# Side-chain changes in a minibinder against a NUDIX domain-containing protein

The target was a NUDIX domain-containing protein from Actinomycetes.

Target sequence: MSRVVPGHPATSAGLIRDTGGRVLVVRSRGDRWWHLPGGVVEQNETPAAACHREVSEELGLALAVGPLLVVAWKAARTIGRRARFAFVFDLGVHSAELFADHVMPQRRELGAWQWATPRDAVSLLHRHVAQRLCAALRSSQGAVYLEQT

Starting binder sequence: GRLTPEEEERFAGKAYREFMKKKKQFEKWQRARLKNILREAKSGEISPEEKQKRLKRLVEGVAFFIQSQIQELKFQGFSDEFIAKLISEAFK

In silico complex, binder last:
Amino acid sequence: MSRVVPGHPATSAGLIRDTGGRVLVVRSRGDRWWHLPGGVVEQNETPAAACHREVSEELGLALAVGPLLVVAWKAARTIGRRARFAFVFDLGVHSAELFADHVMPQRRELGAWQWATPRDAVSLLHRHVAQRLCAALRSSQGAVYLEQT
Amino acid sequence: GRLTPEEEERFAGKAYREFMKKKKQFEKWQRARLKNILREAKSGEISPEEKQKRLKRLVEGVAFFIQSQIQELKFQGFSDEFIAKLISEAFK
């Protein structure tokens, strides 16, 4: 007999790099900050499947979802918000020009995307996302676990 | 996860229709890109070397599209055999 147990919301994002070491960042219309492509893990969806789905929705193409690079537990900052897990998967290295030819803009996601050097990406991303990016770029043997406050 | 053979058969028509819809949009974008490349080359906006580079990338884009669709079908749980047959049928 199953019970409802306390749960944490989760997000899942992809690290997409070009051959020059730049990373792909996105910004939805109206957002203050840029993000890694990704979003909320839905009910009964794996974090890898969520990464795949969100990238497909945001960029209009499907990429192989590679190994997990980062899992972070992010503390709740205010009463009424829940702590959450954030996952970052490796989505490989791609030609920037070829990738750009195949991004298919979605009407709902008519914001912006760009290739950014890691240094520029840190400036564009909210500090917690930037911390996860830096951990992802340094990952060498299995996923990095972070706790973020 | 992987679809059973019965599920694979049940969803095959939808998968094929969705693939063909994306293929048609891809082909439309490729034709538009080709048209722009030829126009810019004729007008002198791009060099002969740049024209050749862009035409090569256009061709490389076919493989990129197919690989993206293969990844999508794998994520939906279709077998490699089904995917190969779908691709073969779509590009007859």

Every structure here was predicted, and every binding outcome was inferred from those models rather than measured.

## 1. E to W at position 72

The first step changed E to W at position 72, in the binder's second helix, and was predicted to diminish binding. E72 had made a hydrogen bond to target H52. The tryptophan instead rested against target H52, S56 and A62, while binder R57 lost its salt bridge to target E97. The added surface apparently did not repay the loss of a polar interaction. The starting design remained the template, the best design so far and the basis for the next change.

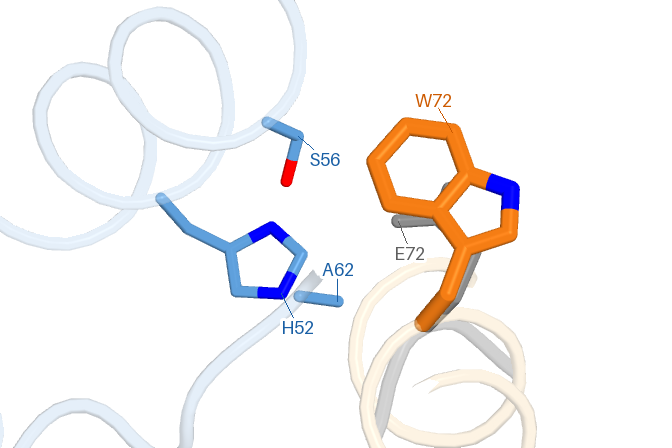
E to W at position 72 near target H52, S56 and A62, with the old side chain in gray, the new one in orange and target residues in blue. In every panel, a dashed line is a polar contact in that particular model; a bond that most other predictions lack is treated as absent in the text.

## 2. R to H at position 33

Changing R to H at position 33, in the first helix, left predicted binding about the same. R33 had lain against target D101 and hydrogen-bonded to its backbone, whereas the shorter histidine made no consistent contact. Binder W29 shifted from target M104 to D101, and binder F64 lost touch with target F99. The arginine's contacts seemed dispensable here, but with nothing gained, the template kept R33.

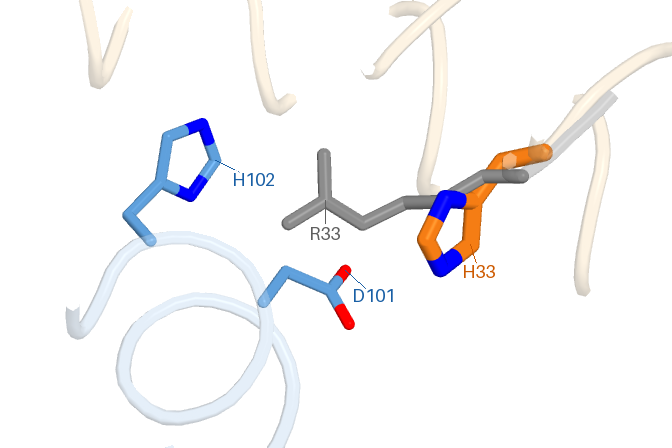
R to H at position 33, shown with target D101 and H102.

## 3. F to V at position 64

Predicted affinity was essentially unchanged by F to V at position 64, in the second helix. The phenylalanine had sat in a largely hydrophobic patch formed by target L61, L98, F99 and H102. Valine reached only L98 and H102, which suggested that a smaller nonpolar group covering that part of the patch could do comparable work. F64 stayed in the template.

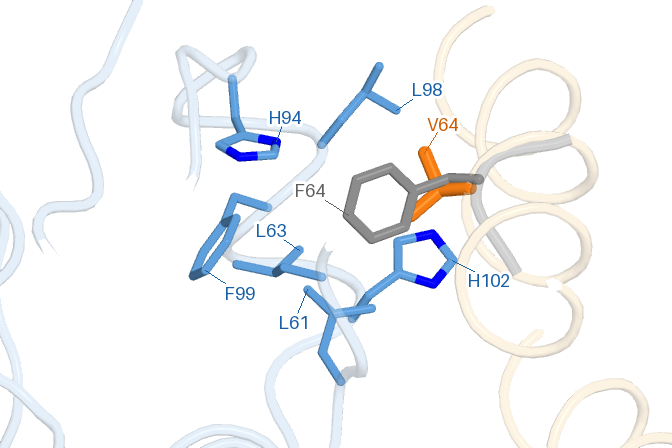
F to V at position 64, among target residues including L61, L98, F99 and H102.

## 4. F to N at position 75

With F to N at position 75, further along the second helix, predicted binding was far weaker. The phenyl ring had leaned on A49 and H52 in a target helix. With asparagine, the binder could not be placed reliably, so no new contacts could be read. A small polar amide was probably a poor substitute for a broad ring against that surface, and the change was dropped.

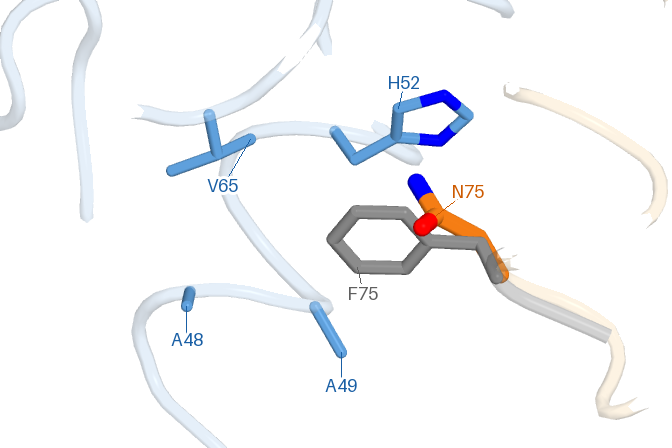
F to N at position 75, beside target A48, A49, H52 and V65.

## 5. R to K at position 57

The variant with R to K at position 57, in the second helix, came out far behind in the prediction. R57 had run alongside target E97, L98 and D101, forming salt bridges with both acidic residues. Lysine preserved the charge, yet the modelled complex had no dependable arrangement. Charge alone therefore seemed insufficient, and arginine's longer reach and flat, hydrogen-bonding guanidinium group may have mattered. The template retained R57.

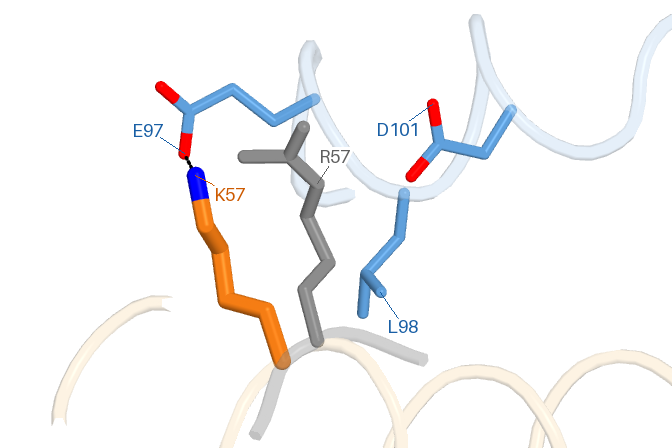
R to K at position 57, with target E97, L98 and D101.

## 6. F to Y at position 64

Changing F to Y at position 64 was predicted to boost binding. Tyrosine preserved the ring's contacts with target L61, L98, F99 and H102 and added a hydrogen bond to target H94. The likely benefit was that its hydroxyl found a polar partner while the ring still covered the hydrophobic patch. The gain came even though binder R57 lost its salt bridge to target E97. This variant became the template.

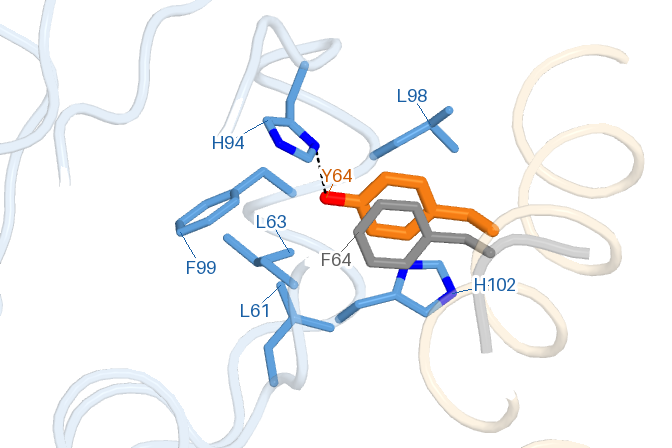
F to Y at position 64, among target residues including H94, L98, F99 and H102.

## 7. R to E at position 57

Predicted affinity decreased sharply with R to E at position 57. In the template, R57 touched target E97 and L98 and formed a salt bridge with D101. Glutamate gave up that bridge and brought a negative charge close to target E97, and binder E60 also lost contact with target L98. Repulsion from this acidic stretch was a plausible cause, along with the loss of arginine itself. The change was discarded.

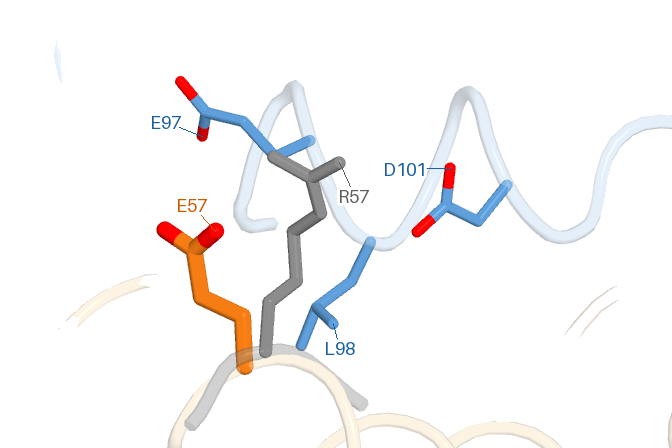
R to E at position 57, near target E97, L98 and D101.

## 8. F to L at position 75

Next came F to L at position 75, which was predicted to diminish binding greatly. Where F75 had covered target A49 and H52, the leucine variant gave no trustworthy placement on the target. Taken with step 4, this suggested that hydrophobicity was not enough and that the site preferred a flat aromatic face. The template kept F75.

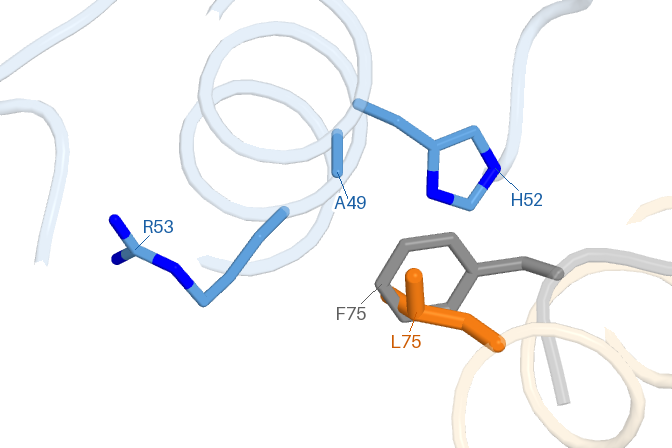
F to L at position 75, alongside target A49, H52 and R53.

## 9. W to R at position 29

A change of W to R at position 29, in the first helix, came out ahead in the prediction. Both side chains touched target M104, so the contacts did not explain the gain. An extra positive charge may have suited the neighborhood of target D101, although no new salt bridge appeared. R29 joined Y64 in the template.

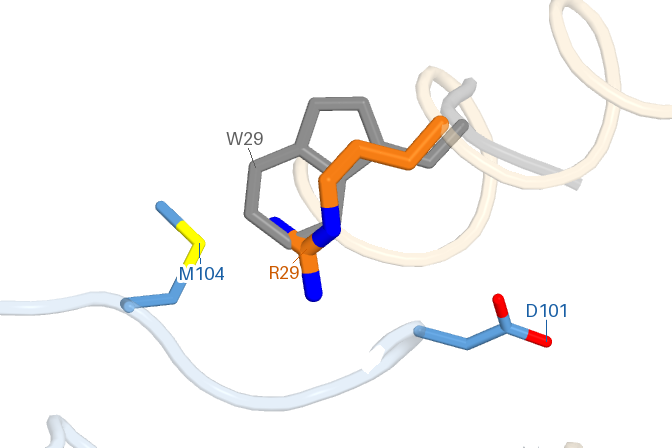
W to R at position 29, shown with target D101 and M104.

## 10. S to L at position 68

Predicted binding was weaker after S to L at position 68, in the second helix. Serine had hydrogen-bonded to the backbone of A62 in a target loop, whereas leucine lay against target H102. Elsewhere, binder R57 regained its salt bridge to target E97, binder E72 met target A62, and binder Y64 lost target L61. Leaving the loop backbone without its polar partner may have cost more than the new contacts returned. The template was unchanged.

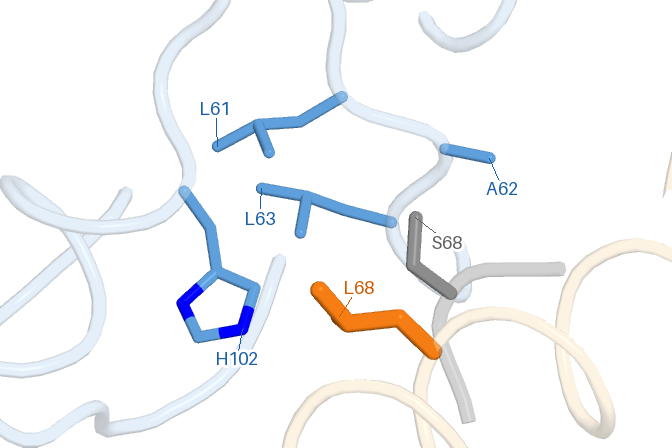
S to L at position 68, beside target L61, A62, L63 and H102.

## 11. S to L at position 68 and Q to N at position 71

This step combined S to L at position 68 with Q to N at position 71, and predicted affinity increased. L68 again gave up serine's hydrogen bond, this time touching target L61 as well as H102. One helical turn away, N71 kept glutamine's contacts with target A62, L63 and A64 and added a hydrogen bond to the A62 backbone. Binder Y64 again lost target L61.

The only difference from the step 10 variant was N71, so asparagine helped when L68 was present. It plausibly took over serine's role at the backbone, leaving leucine to supply nonpolar contact. N71 was never tried with S68, so whether it needed the leucine remained unknown. Both changes entered the template.

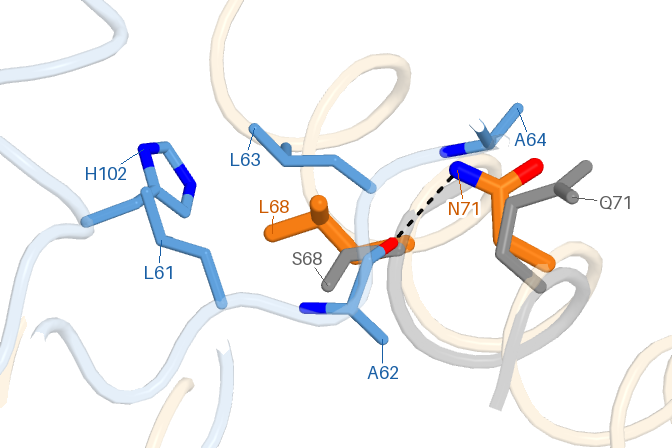
S to L at position 68 and Q to N at position 71, with target L61, A62, L63, A64 and H102.

## 12. L to F at position 68

Changing L to F at position 68 put the design behind the new template in the prediction. Leucine had touched target L61 and H102, and phenylalanine reached A62 and L63 as well. The wider contact did not account for the setback, though a rigid, bulkier ring may have fitted less comfortably against the loop. L68 was retained.

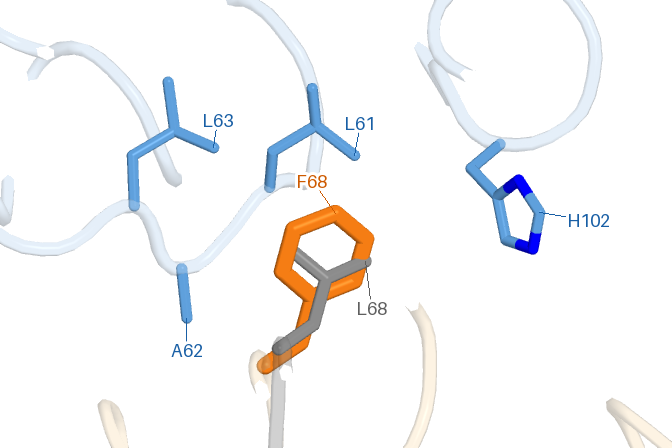
L to F at position 68, near target L61, A62, L63 and H102.

## 13. N to I at position 71

With N to I at position 71, predicted affinity decreased. Isoleucine still met target A62, L63 and A64, but its side chain could not hydrogen-bond to the A62 backbone. A new contact between binder E72 and target A62 did not make up the difference. The result supported the inference that this loop favored a polar partner, and N71 stayed.

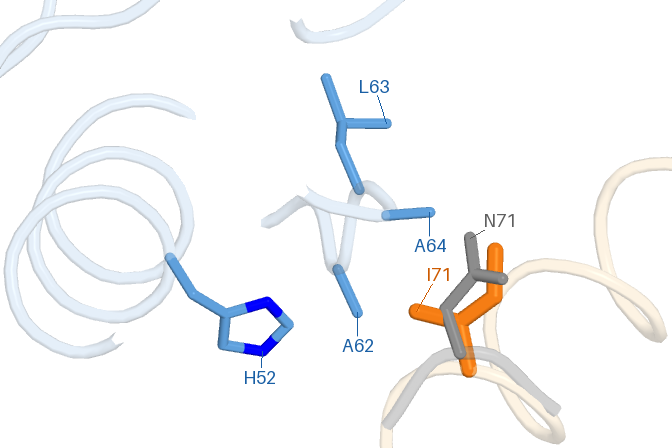
N to I at position 71, shown with target H52, A62, L63 and A64.

## 14. Y to S at position 64

Predicted binding became much weaker on changing Y to S at position 64. Tyrosine had hydrogen-bonded to target H94 and covered L98, F99 and H102, while serine touched only H102. Although serine also carried a hydroxyl, it presumably lacked both the length to reach H94 and the nonpolar bulk that even valine had offered. The template kept Y64.

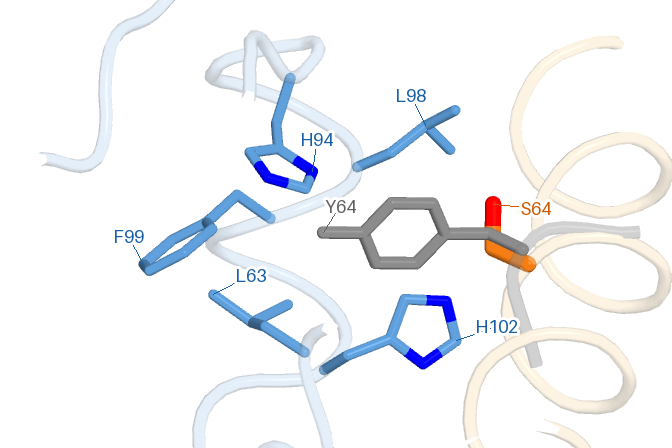
Y to S at position 64, among target L63, H94, L98, F99 and H102.

## 15. R to H at position 33 and F to Y at position 75

Together, R to H at position 33 and F to Y at position 75 were predicted to diminish binding. H33 lost arginine's hydrogen bond to the backbone of target D101 and only grazed that residue. Y75 stayed against target H52 but exchanged A49 for V65. The neutral result of step 2 cast suspicion on the tyrosine, but that step had used an earlier template, so the loss could not be firmly assigned to either change. Neither was carried forward.

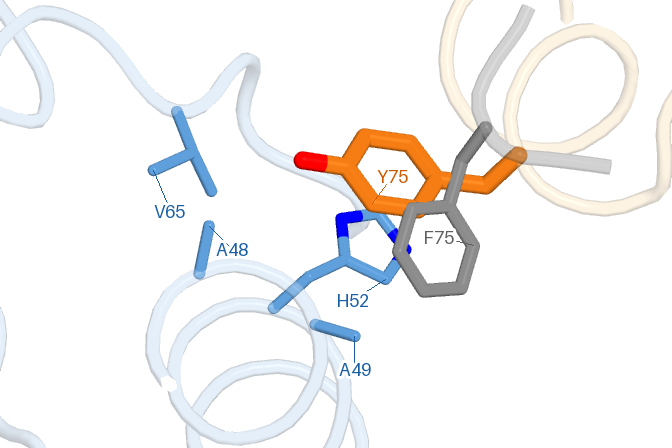
F to Y at position 75, beside target A48, A49, H52 and V65.

## 16. N to F at position 71

The design with N to F at position 71 fell far behind in the prediction. Asparagine's hydrogen bond and its contacts with target A62 and L63 disappeared, leaving the ring against A64 alone. Binder Y64 also lost target F99. The larger penalty than with isoleucine suggested that phenylalanine both removed the polar link and fitted the loop poorly. The change was not kept.

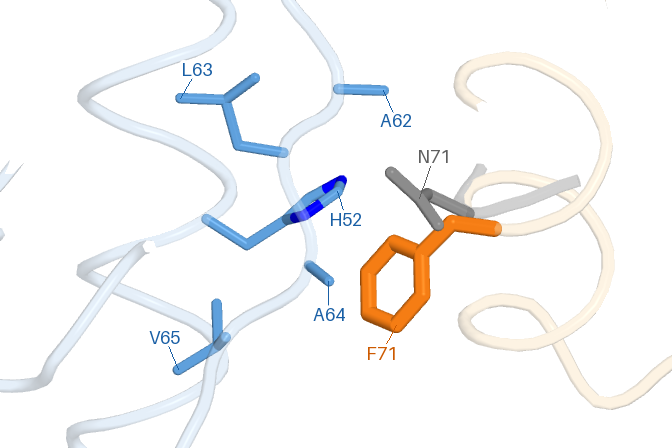
N to F at position 71, near target residues including A62, L63 and A64.

## 17. R to G at position 57 and Y to K at position 64

Pairing R to G at position 57 with Y to K at position 64 made predicted binding far weaker. In the template, R57 formed a salt bridge with target D101, and Y64 linked target H94 to the hydrophobic patch. The variant's placement was too uncertain to assign contacts. Glycine removed a charged side chain and may have loosened the helix, while lysine put a charge where a ring had been. Their effects could not be separated, and the template stood.

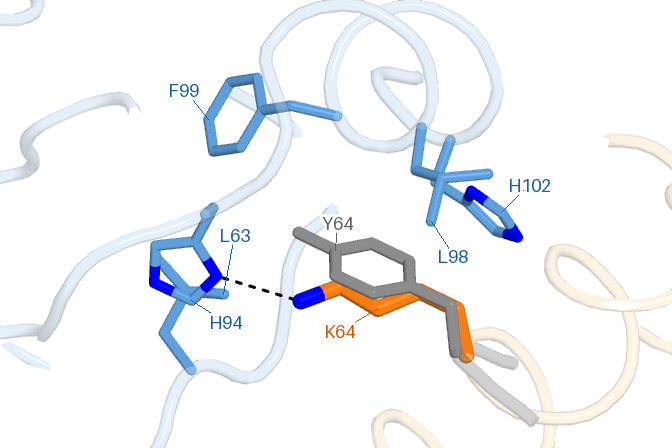
Y to K at position 64, with target L63, H94, L98, F99 and H102.

## 18. Y to R at position 64

Predicted affinity decreased steeply with Y to R at position 64. Like tyrosine, arginine hydrogen-bonded to target H94. It also lay against H94, L98 and H102, but no longer touched F99. A hydrogen bond to H94 was thus apparently not enough, perhaps because a flexible, charged side chain suited the hydrophobic patch poorly. Y64 remained.

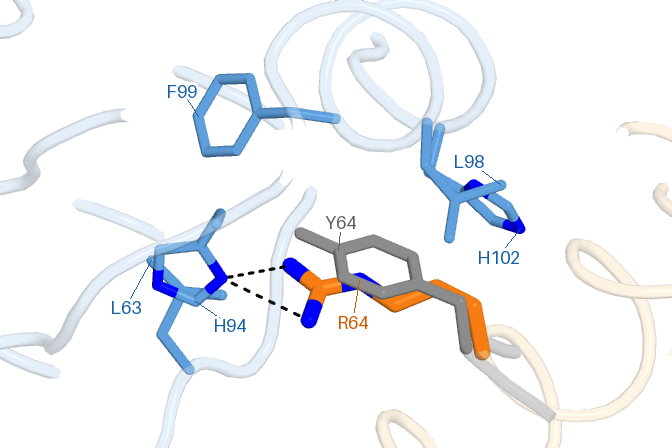
Y to R at position 64, among target L63, H94, L98, F99 and H102.

## The final design and what the predictions favored

The best design overall was the template from step 11, with far stronger predicted binding than the start and a confidently modelled interface. It carried W to R at position 29, F to Y at position 64, S to L at position 68 and Q to N at position 71.

Final binder sequence: GRLTPEEEERFAGKAYREFMKKKKQFEKRQRARLKNILREAKSGEISPEEKQKRLKRLVEGVAYFIQLQINELKFQGFSDEFIAKLISEAFK

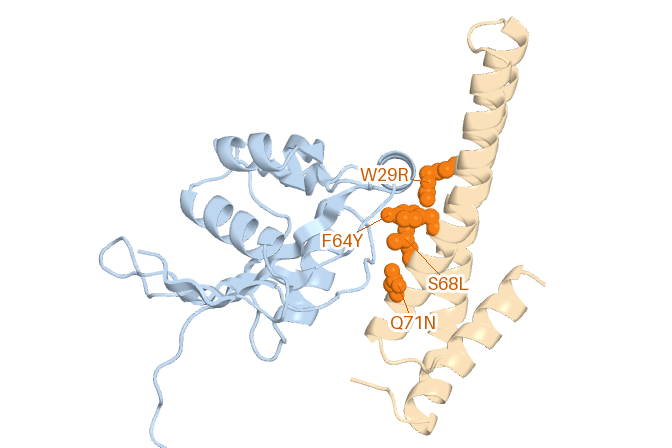
The whole final complex, with the target in pale blue, the binder in pale orange and the side chains that differ from the start as orange spheres.

The binder's second helix carried most of the interface. At position 57, the predictions favored arginine facing target E97 and D101. At position 64, they favored tyrosine, which covered target L98, F99 and H102 while hydrogen-bonding to H94. At position 75, they favored phenylalanine against target A49 and H52. Along the target loop from L61 to A64, the preferred pairing was a moderately sized nonpolar leucine at binder position 68 and a short, polar asparagine at 71 that bonded to the backbone. Glutamate at 72, hydrogen-bonded to target H52, was preferred to tryptophan.

In the first helix, arginine was favored over tryptophan at position 29, although it had no steady target contact in the final model. Binder R33 reached target D101 but appeared replaceable when changed alone. Binder F26 and G61 met target H102, and binder E60 met target L98, but these positions were never varied.

The predictions argued against lysine or glutamate at 57, small polar or positively charged side chains at 64, and the nonaromatic replacements tried at 75. They also disfavored bulky rings at 68, 71 and 72, and changes that left the backbone of target A62 without a hydrogen bond from the binder.